Interviewer: The target is a DinB-like domain-containing protein from an unclassified Paenibacillus.

Target sequence: MMQSLTEETGDRKYSPGKWSIKEVLGHVADTERIMAYRMLCIARGDRTPLPGYDENEYMAGASFAASGLSDILKDYSAVRCSTLTLLRGIMEEAWLRTGTANNGLISARALAAIIAGHERHHIHIIQERYLSIV

Starting nanobody: QVQLQESGGGSVQAGGSLRLSCVASGSKLWSEFMDWYRQAPGKQRELVAGILKESPETYGDFVKGRFTISRDNAKNTVYLQMDSLKPEDTAVYYCAAAKQPESTSIHGYWGHGTQVTVSS

Backbone model:
Amino acid sequence: MMQSLTEETGDRKYSPGKWSIKEVLGHVADTERIMAYRMLCIARGDRTPLPGYDENEYMAGASFAASGLSDILKDYSAVRCSTLTLLRGIMEEAWLRTGTANNGLISARALAAIIAGHERHHIHIIQERYLSIV
Amino acid sequence: QVQLQESGGGSVQAGGSLRLSCVASGSKLWSEFMDWYRQAPGKQRELVAGILKESPETYGDFVKGRFTISRDNAKNTVYLQMDSLKPEDTAVYYCAAAKQPESTSIHGYWGHGTQVTVSS
Repeated sequence: MMQSLTEETGDRKYSPGKWSIKEVLGHVADTERIMAYRMLCIARGDRTPLPGYDENEYMAGASFAASGLSDILKDYSAVRCSTLTLLRGIMEEAWLRTGTANNGLISARALAAIIAGHERHHIHIIQERYLSIV
Repeated sequence: QVQLQESGGGSVQAGGSLRLSCVASGSKLWSEFMDWYRQAPGKQRELVAGILKESPETYGDFVKGRFTISRDNAKNTVYLQMDSLKPEDTAVYYCAAAKQPESTSIHGYWGHGTQVTVSS
């Protein structure tokens, strides 16, 4: 699906005030980095409370609109590769460990599930709203 | 808004069984996982069992072989079958689900809890 995107399509918004496809993809990569960091810490047994973040502030601080789609996709792929190698190194008992992120109790296994679900959610939105595919 | 409601708690003698239910309601009510935690008096909450949307079940070491988690996606319900109960299983049992990230909030939605008391 993402391999068929072009620079022109990447700038597409389905409504004024909404993120472009490039911005959605950048957001997914940002979120995966943050969740993977949380997953790393918790899986390693670090119980230090981890902060929350504001995705709108991150978007405002980013320059995805000025970036090329190909660069955004390279970053997206690099983030995913890093996540996958981290996942492969987590032992069975480490998946059950819990910690605190954004004042909420959560396990390493739940963070892996959130990474996958968050991507699934945004890919679905891109397909349904931005690409006019039903 | 997501709401989680536990049921099925109560008092039982050691060696007995209970079946807990957690029903999710509201829009966007289920997440990529639903878990059971428990909290005994003076203790921290601990993971008892978890079930992922598309993956095998996970259990804490102390309950493995005695408890079984399952889900009915049509009913947005997760069950915890608790067999061979011991007095040390006495606790308030909470179900939890995570909402997908939408802003600064990424944390579990929690039910109010259901008391399980196991007497000798």

Every structure and outcome here is a computed prediction, not a laboratory measurement.

The first candidate is G50R+L52P, in CDR2. The binder's Gly50 only grazes target Arg109, while Leu52 rests against it. Is predicted binding a gain, a loss or neutral?

Designer: A loss, so the starting design remains the running best. No reliable pose emerges, leaving no new contacts to interpret. An arginine may be repelled by target Arg109, and proline may distort the loop, but their effects cannot be separated.

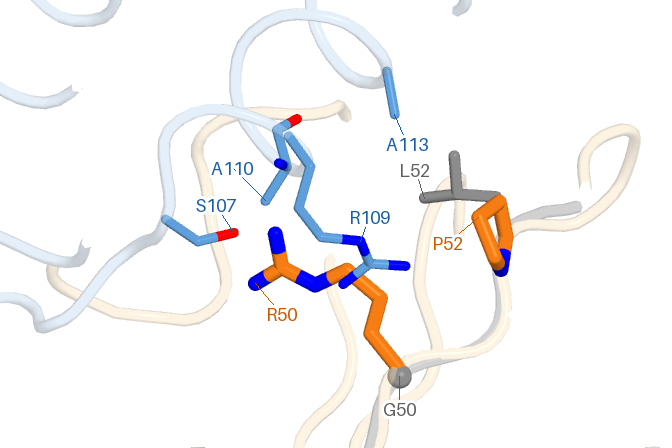
G50R+L52P is laid onto the earlier design's pose, with old side chains gray, new ones orange, and target Ser107, Arg109, Ala110 and Ala113 blue. Here and below, any dashes link polar atoms that lie close in one sampled model; a bond that most other predictions lack is treated as absent in the text.

Interviewer: S105D changes a CDR3 serine that hardly reaches target Asn102. How does its predicted affinity compare with the running best?

Designer: It comes out ahead and is carried forward. Asp105 forms a salt bridge with target Arg38, hydrogen-bonds to the backbone of target Tyr53, and lies against that tyrosine and Asn102. The carboxylate probably helps by engaging polar partners that serine leaves unused.

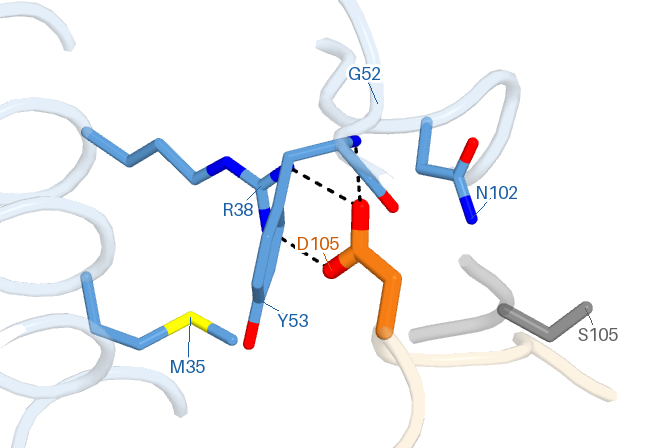
S105D is shown with target Arg38, Tyr53 and Asn102.

Interviewer: In G50E+A98I, Gly50 scarcely meets target Arg109, and Ala98 in CDR3 just brushes target Ile106. Should the pair go forward?

Designer: Yes, it is predicted to boost binding and joins the running best. Glu50 makes a salt bridge with target Arg109 and a hydrogen bond to target Ser107, while Ile98 settles against target Ile106. The binder's Thr58 and Pro56 backbone also gain hydrogen bonds to Arg109. Both larger side chains seem to fill gaps with suitable chemistry, though neither earns the credit alone.

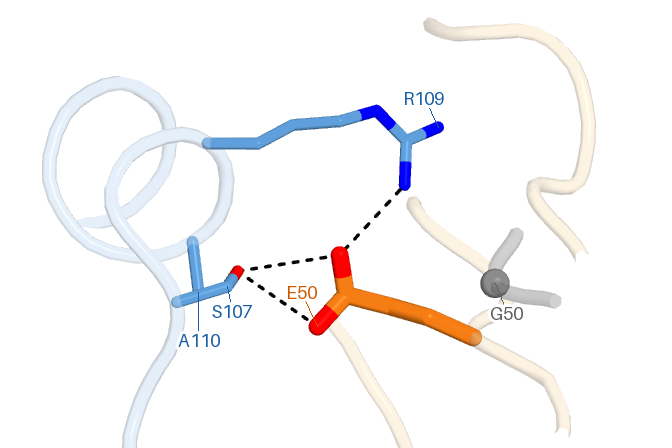
G50E is shown with target Ser107, Arg109 and Ala110.

Interviewer: Next is T58N+I106L. Thr58 in CDR2 touches target Leu96 and hydrogen-bonds to Arg109. The binder's Ile106, in CDR3, sits against target Met35, Ala101 and Ile114, with a backbone hydrogen bond to Asn102. Gain, loss or neutral?

Designer: A predicted loss, so neither is kept. Asn58 touches target Leu96 and Arg109 without the hydrogen bond. Leu106 keeps Met35 and the backbone bond but loses Ala101 and Ile114. Isoleucine's branching may fit this hydrophobic patch better, although either substitution could be responsible.

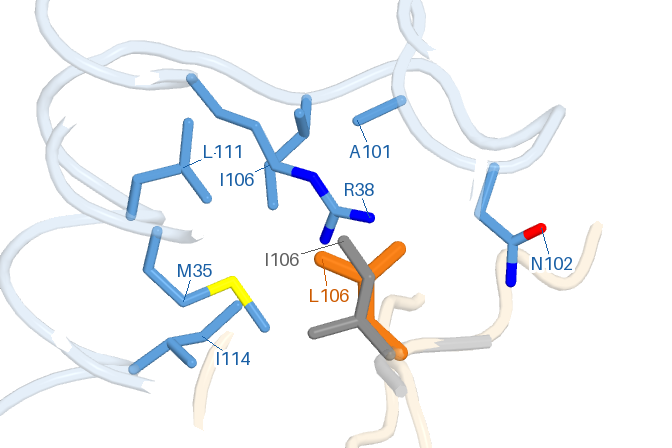
The binder's I106L is shown with target Met35, Ala101, Asn102 and Ile114.

Interviewer: P56N+T58A alters that threonine again, along with CDR2's Pro56, whose backbone hydrogen-bonds to target Arg109. How does it compare?

Designer: It is predicted to outperform the running best, and replaces it. Asn56 keeps the backbone bond and adds another hydrogen bond to Arg109, while Ala58 fits against target Leu96 and Arg109. Asparagine plausibly takes over threonine's polar role, leaving alanine to supply the packing.

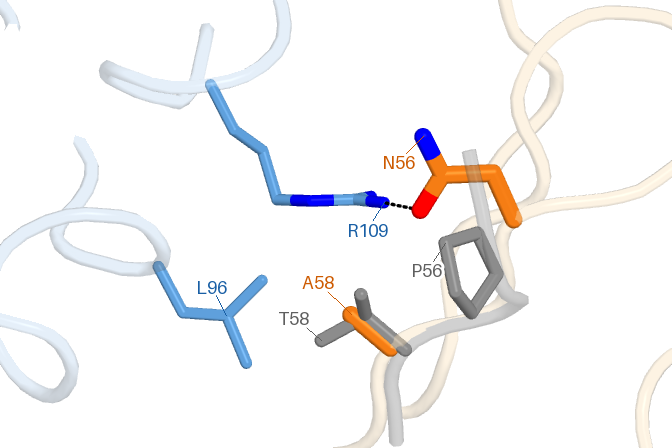
P56N+T58A is shown with target Leu96 and Arg109.

Interviewer: Ser103 in CDR3 leans on target Trp19. Should S103D be taken up?

Designer: It is optional: predicted binding is about the same, and the running best keeps serine. Asp103 also leans on Trp19, and its charge apparently finds no useful partner.

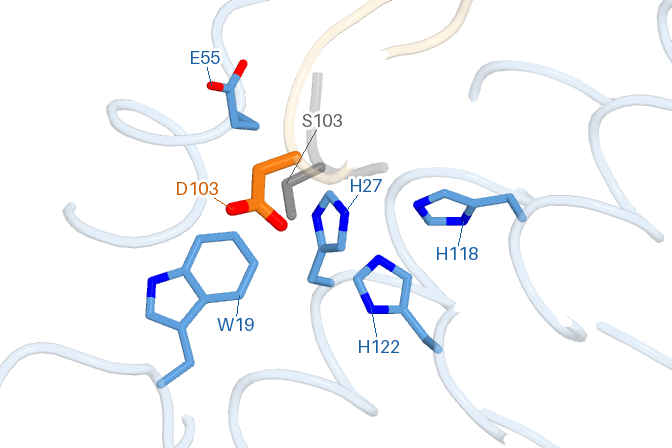
S103D is shown with target Trp19, His27, Glu55 and His122.

Interviewer: P101S+S103D combines that substitution beside target Trp19 with one at CDR3's Pro101, which contacts target Ile114. How would you label it?

Designer: Neutral in the predictions, so the running best stands. Ser101 has no consistent target contact, and Asp103 stays against Trp19. The proline's contact seems to contribute little.

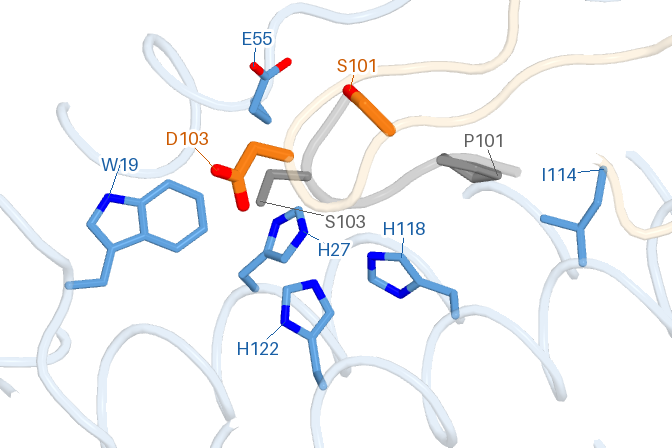
P101S+S103D is shown with target Trp19, His27, Ile114 and His118.

Interviewer: In L52W+A58F+S103R, Leu52 starts against target Arg109 and Ala113, Ala58 against target Leu96 and Arg109, and Ser103 against target Trp19. Where does this candidate stand?

Designer: Far short of the running best in predicted affinity, so it is dropped. Trp52 keeps leucine's partners, Phe58 loses Leu96, and Arg103 reaches target Glu55 as well as Trp19. The binder's Asn56 loses its hydrogen bonds to Arg109, and its Glu102 loses a backbone bond to target His118. The aromatic bulk may push CDR2 out of position, but no substitution is isolated here.

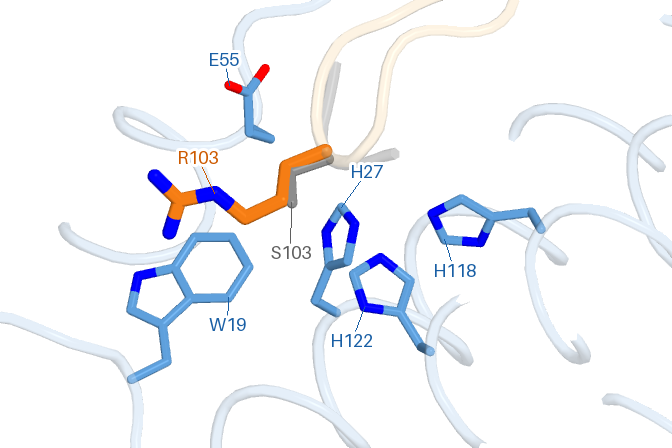
S103R is shown with target Trp19, Glu55 and His118.

Interviewer: L52K changes only the leucine lying against target Arg109 and Ala113. Should it go in?

Designer: No, it is expected to undermine binding. Lys52 finds no lasting contact, and the binder's Glu102 loses its hold on target His118 and His121. Lysine probably gives up useful packing while bringing positive charge toward an already positive patch.

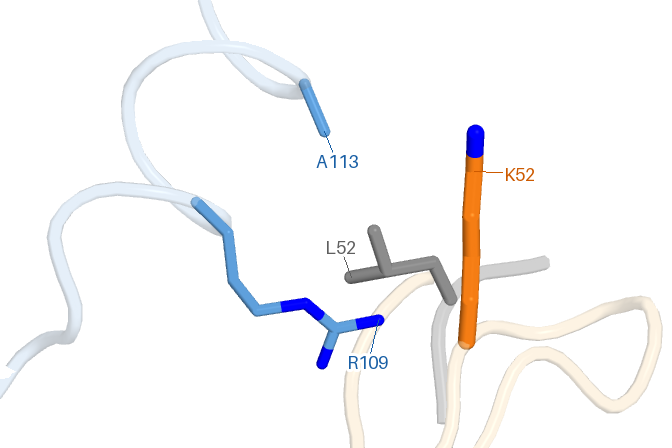
L52K is shown with target Arg109 and Ala113.

Interviewer: Thr104 in CDR3 now rests on target Glu55. Is T104L a gain, a loss or neutral?

Designer: Neutral as modelled, and threonine stays. Leu104 rests on Glu55 too, while the binder's Asp105 loses a hydrogen bond to target Asn102. Extra hydrocarbon seems to offer little beside a charged residue.

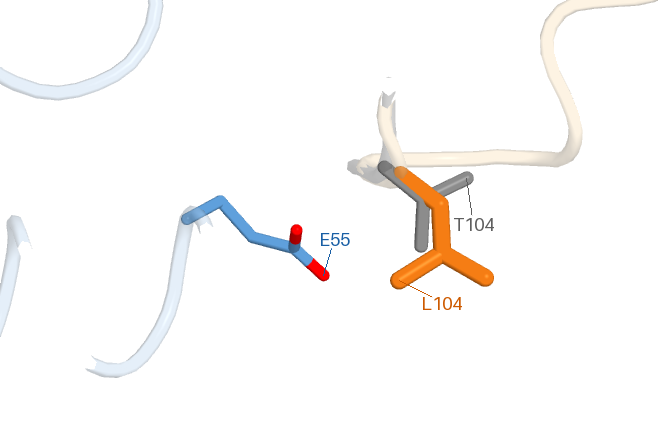
T104L is shown with target Glu55.

Interviewer: Consider K53G+E57T+T104S. In CDR2, Lys53 sits near the like charge of target Arg120, and Glu57 only skims target Arg109. Thr104 is against target Glu55. How does the combination compare?

Designer: It has better predicted affinity and becomes the running best. Gly53 makes no stable contact, Thr57 still skims Arg109, and Ser104 hydrogen-bonds to Glu55. Relief of charge repulsion and the new bond are both plausible contributors, in unknown proportions.

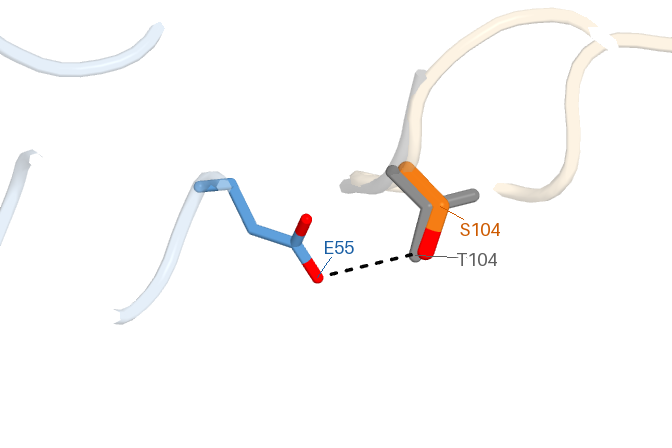
T104S is shown with target Glu55.

Interviewer: Next is F33V+E50Y+H107Q. Phe33 in CDR1 contacts target Ala113 and Ile114, Glu50 bonds to target Ser107 and Arg109, and His107 in CDR3 grazes target Asn102. Should these advance?

Designer: No, predicted binding is far weaker. Val33 touches target Ala110, and Gln107 has no persistent partner. Tyr50 lies against target Arg109 and Ala110 without glutamate's salt bridge or hydrogen bond. The binder's Leu52 contact and Asn56 backbone bond with Arg109 also disappear. Disruption around that arginine is a likely cause, though the substitutions are not separated.

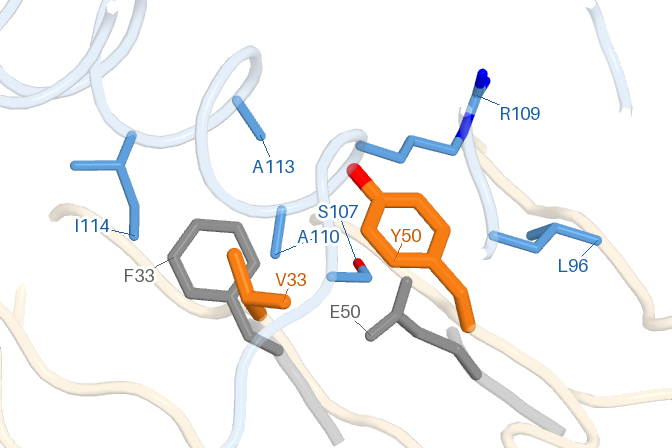
F33V+E50Y is shown with target Ser107, Arg109, Ala110, Ala113 and Ile114.

Interviewer: In L52T+N56R+S103D, Leu52 currently touches target Arg109 and Ala110, Asn56 hydrogen-bonds to that arginine, and Ser103 meets target Trp19. Which label applies?

Designer: A large predicted loss, so none is kept. Thr52 hardly reaches Arg109, Arg56 retains only the backbone bond, and Asp103 remains on Trp19. Since S103D alone is neutral in an earlier candidate, suspicion falls on CDR2, where packing and hydrogen bonding diminish as positive charge arrives.

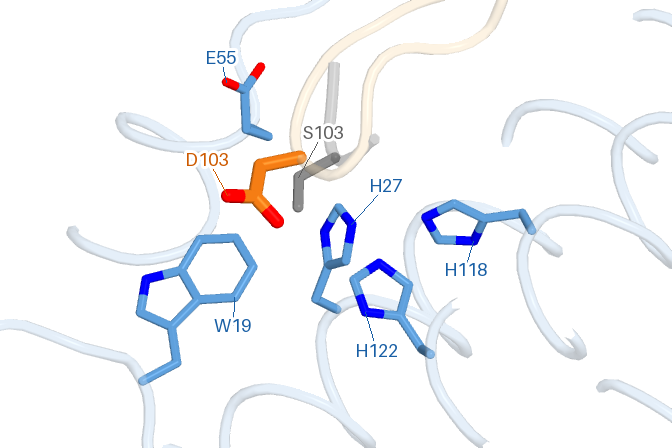
S103D is shown with target Trp19, His27, Glu55 and His122.

Interviewer: L52R+Y59A replaces the same leucine, on target Arg109 and Ala110, and CDR2's Tyr59, at the fringe of target Leu96. How does it fare against the running best?

Designer: It falls short in predicted affinity and is set aside. Arg52 touches target Ala113 but sits near the positive charge of target Arg120. Ala59 stays peripheral, and the binder's Asn56 loses its backbone bond to Arg109. Together with L52K, this suggests that position 52 tolerates positive charge poorly, though Y59A may contribute.

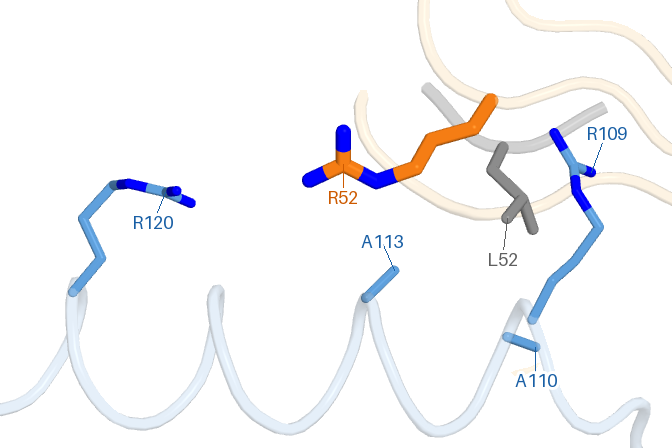
L52R is shown with target Arg109, Ala110, Ala113 and Arg120.

Interviewer: For F33V+P101I, Phe33 lies against target Ala113 and Ile114, while Pro101 by now has no regular target contact. Should the pair go forward?

Designer: Yes, it is predicted to strengthen binding and enters the running best. Val33 fits against target Ala110 and Ile114, while Ile101 has no settled partner. The binder's Ile98, Ser103 and Ile106 gain contacts with target Gly104, His27 and Ile114, respectively. A smaller residue at 33 or a loop freed of proline may let CDR3 settle closer. Valine's presence here also suggests that it does not by itself explain the earlier loss with F33V+E50Y+H107Q.

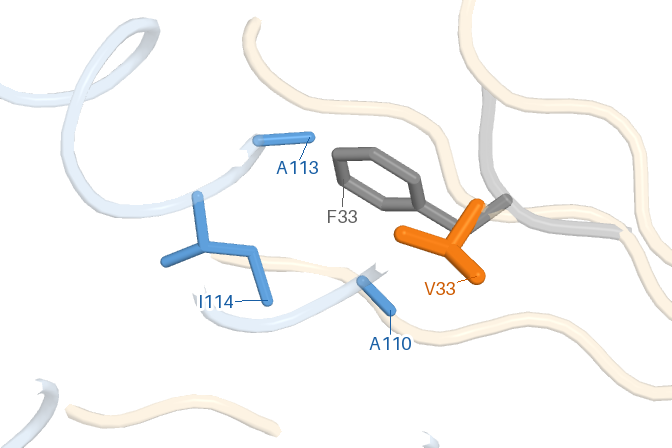
F33V is shown with target Ala110, Ala113 and Ile114.

Interviewer: E50G restores the original glycine where Glu50 hydrogen-bonds to target Ser107 and pairs with target Arg109. Gain, loss or neutral?

Designer: A predicted loss, so glutamate stays. Gly50 merely brushes Arg109, and the binder's Leu52, Ala58 and Ile98 lose contact with target Ala110, Leu96 and Gly104, respectively. This substitution isolates Glu50's value: its polar bonds probably also steady the surrounding packing.

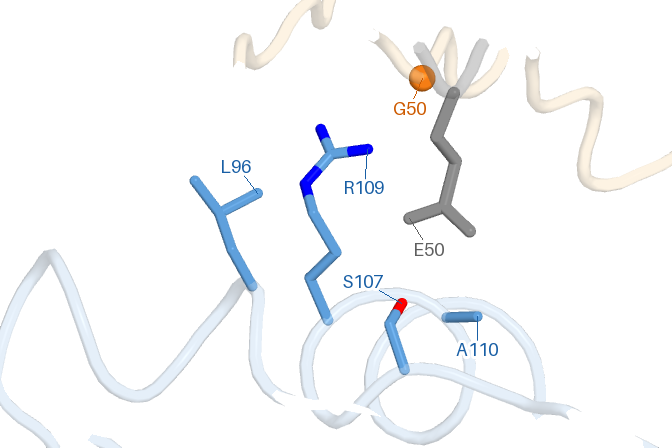
E50G is shown with target Leu96, Ser107, Arg109 and Ala110.

Interviewer: Which design is best overall?

Designer: The one carrying F33V+G50E+K53G+P56N+E57T+T58A+A98I+P101I+T104S+S105D. Its predicted binding is far better than the starting design's, and its interface is modelled with confidence.

Final sequence: QVQLQESGGGSVQAGGSLRLSCVASGSKLWSEVMDWYRQAPGKQRELVAEILGESNTAYGDFVKGRFTISRDNAKNTVYLQMDSLKPEDTAVYYCAAIKQIESSDIHGYWGHGTQVTVSS

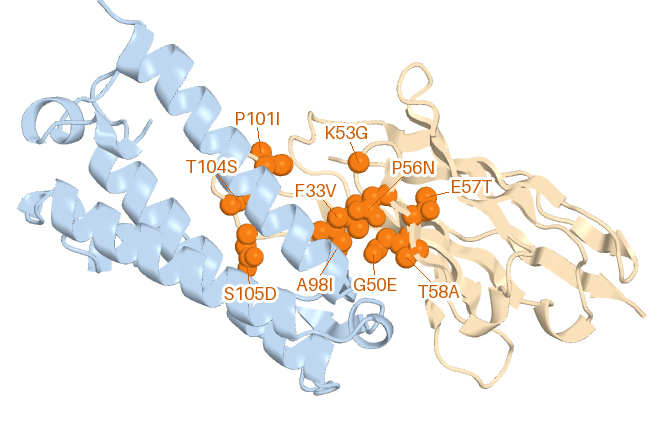
The whole final complex is shown with the target pale blue, the binder pale orange, and side chains that differ from the start as orange spheres.

Interviewer: What does this target want from a binder?

Designer: The predictions favor acidic side chains facing its arginines: binder Glu50 at target Arg109, and binder Asp105 at target Arg38. Each is supported by a single substitution. Around Arg109 they also favor the binder's medium-sized hydrophobic Leu52, hydrogen-bonding Asn56 and small Ala58, the last two judged together.

Aliphatic side chains supply much of the packing, though their evidence comes from combined substitutions. Binder Val33 meets target Ala110 and Ile114, binder Ile98 meets target Gly104 and Ile106, and binder Ile106 meets target Met35, Ala101 and Ile114. In the framework, Tyr37 and Trp110 cover target Leu105, and Leu47 covers target Leu96 and Thr98. Binder positions 101, 103 and 104 appear more tolerant.

The predictions argue against positive charge in CDR2 near target Arg109 and Arg120, and against bulky aromatics at binder positions 50, 52 and 58, where they accompany the loss of hydrogen bonds to Arg109.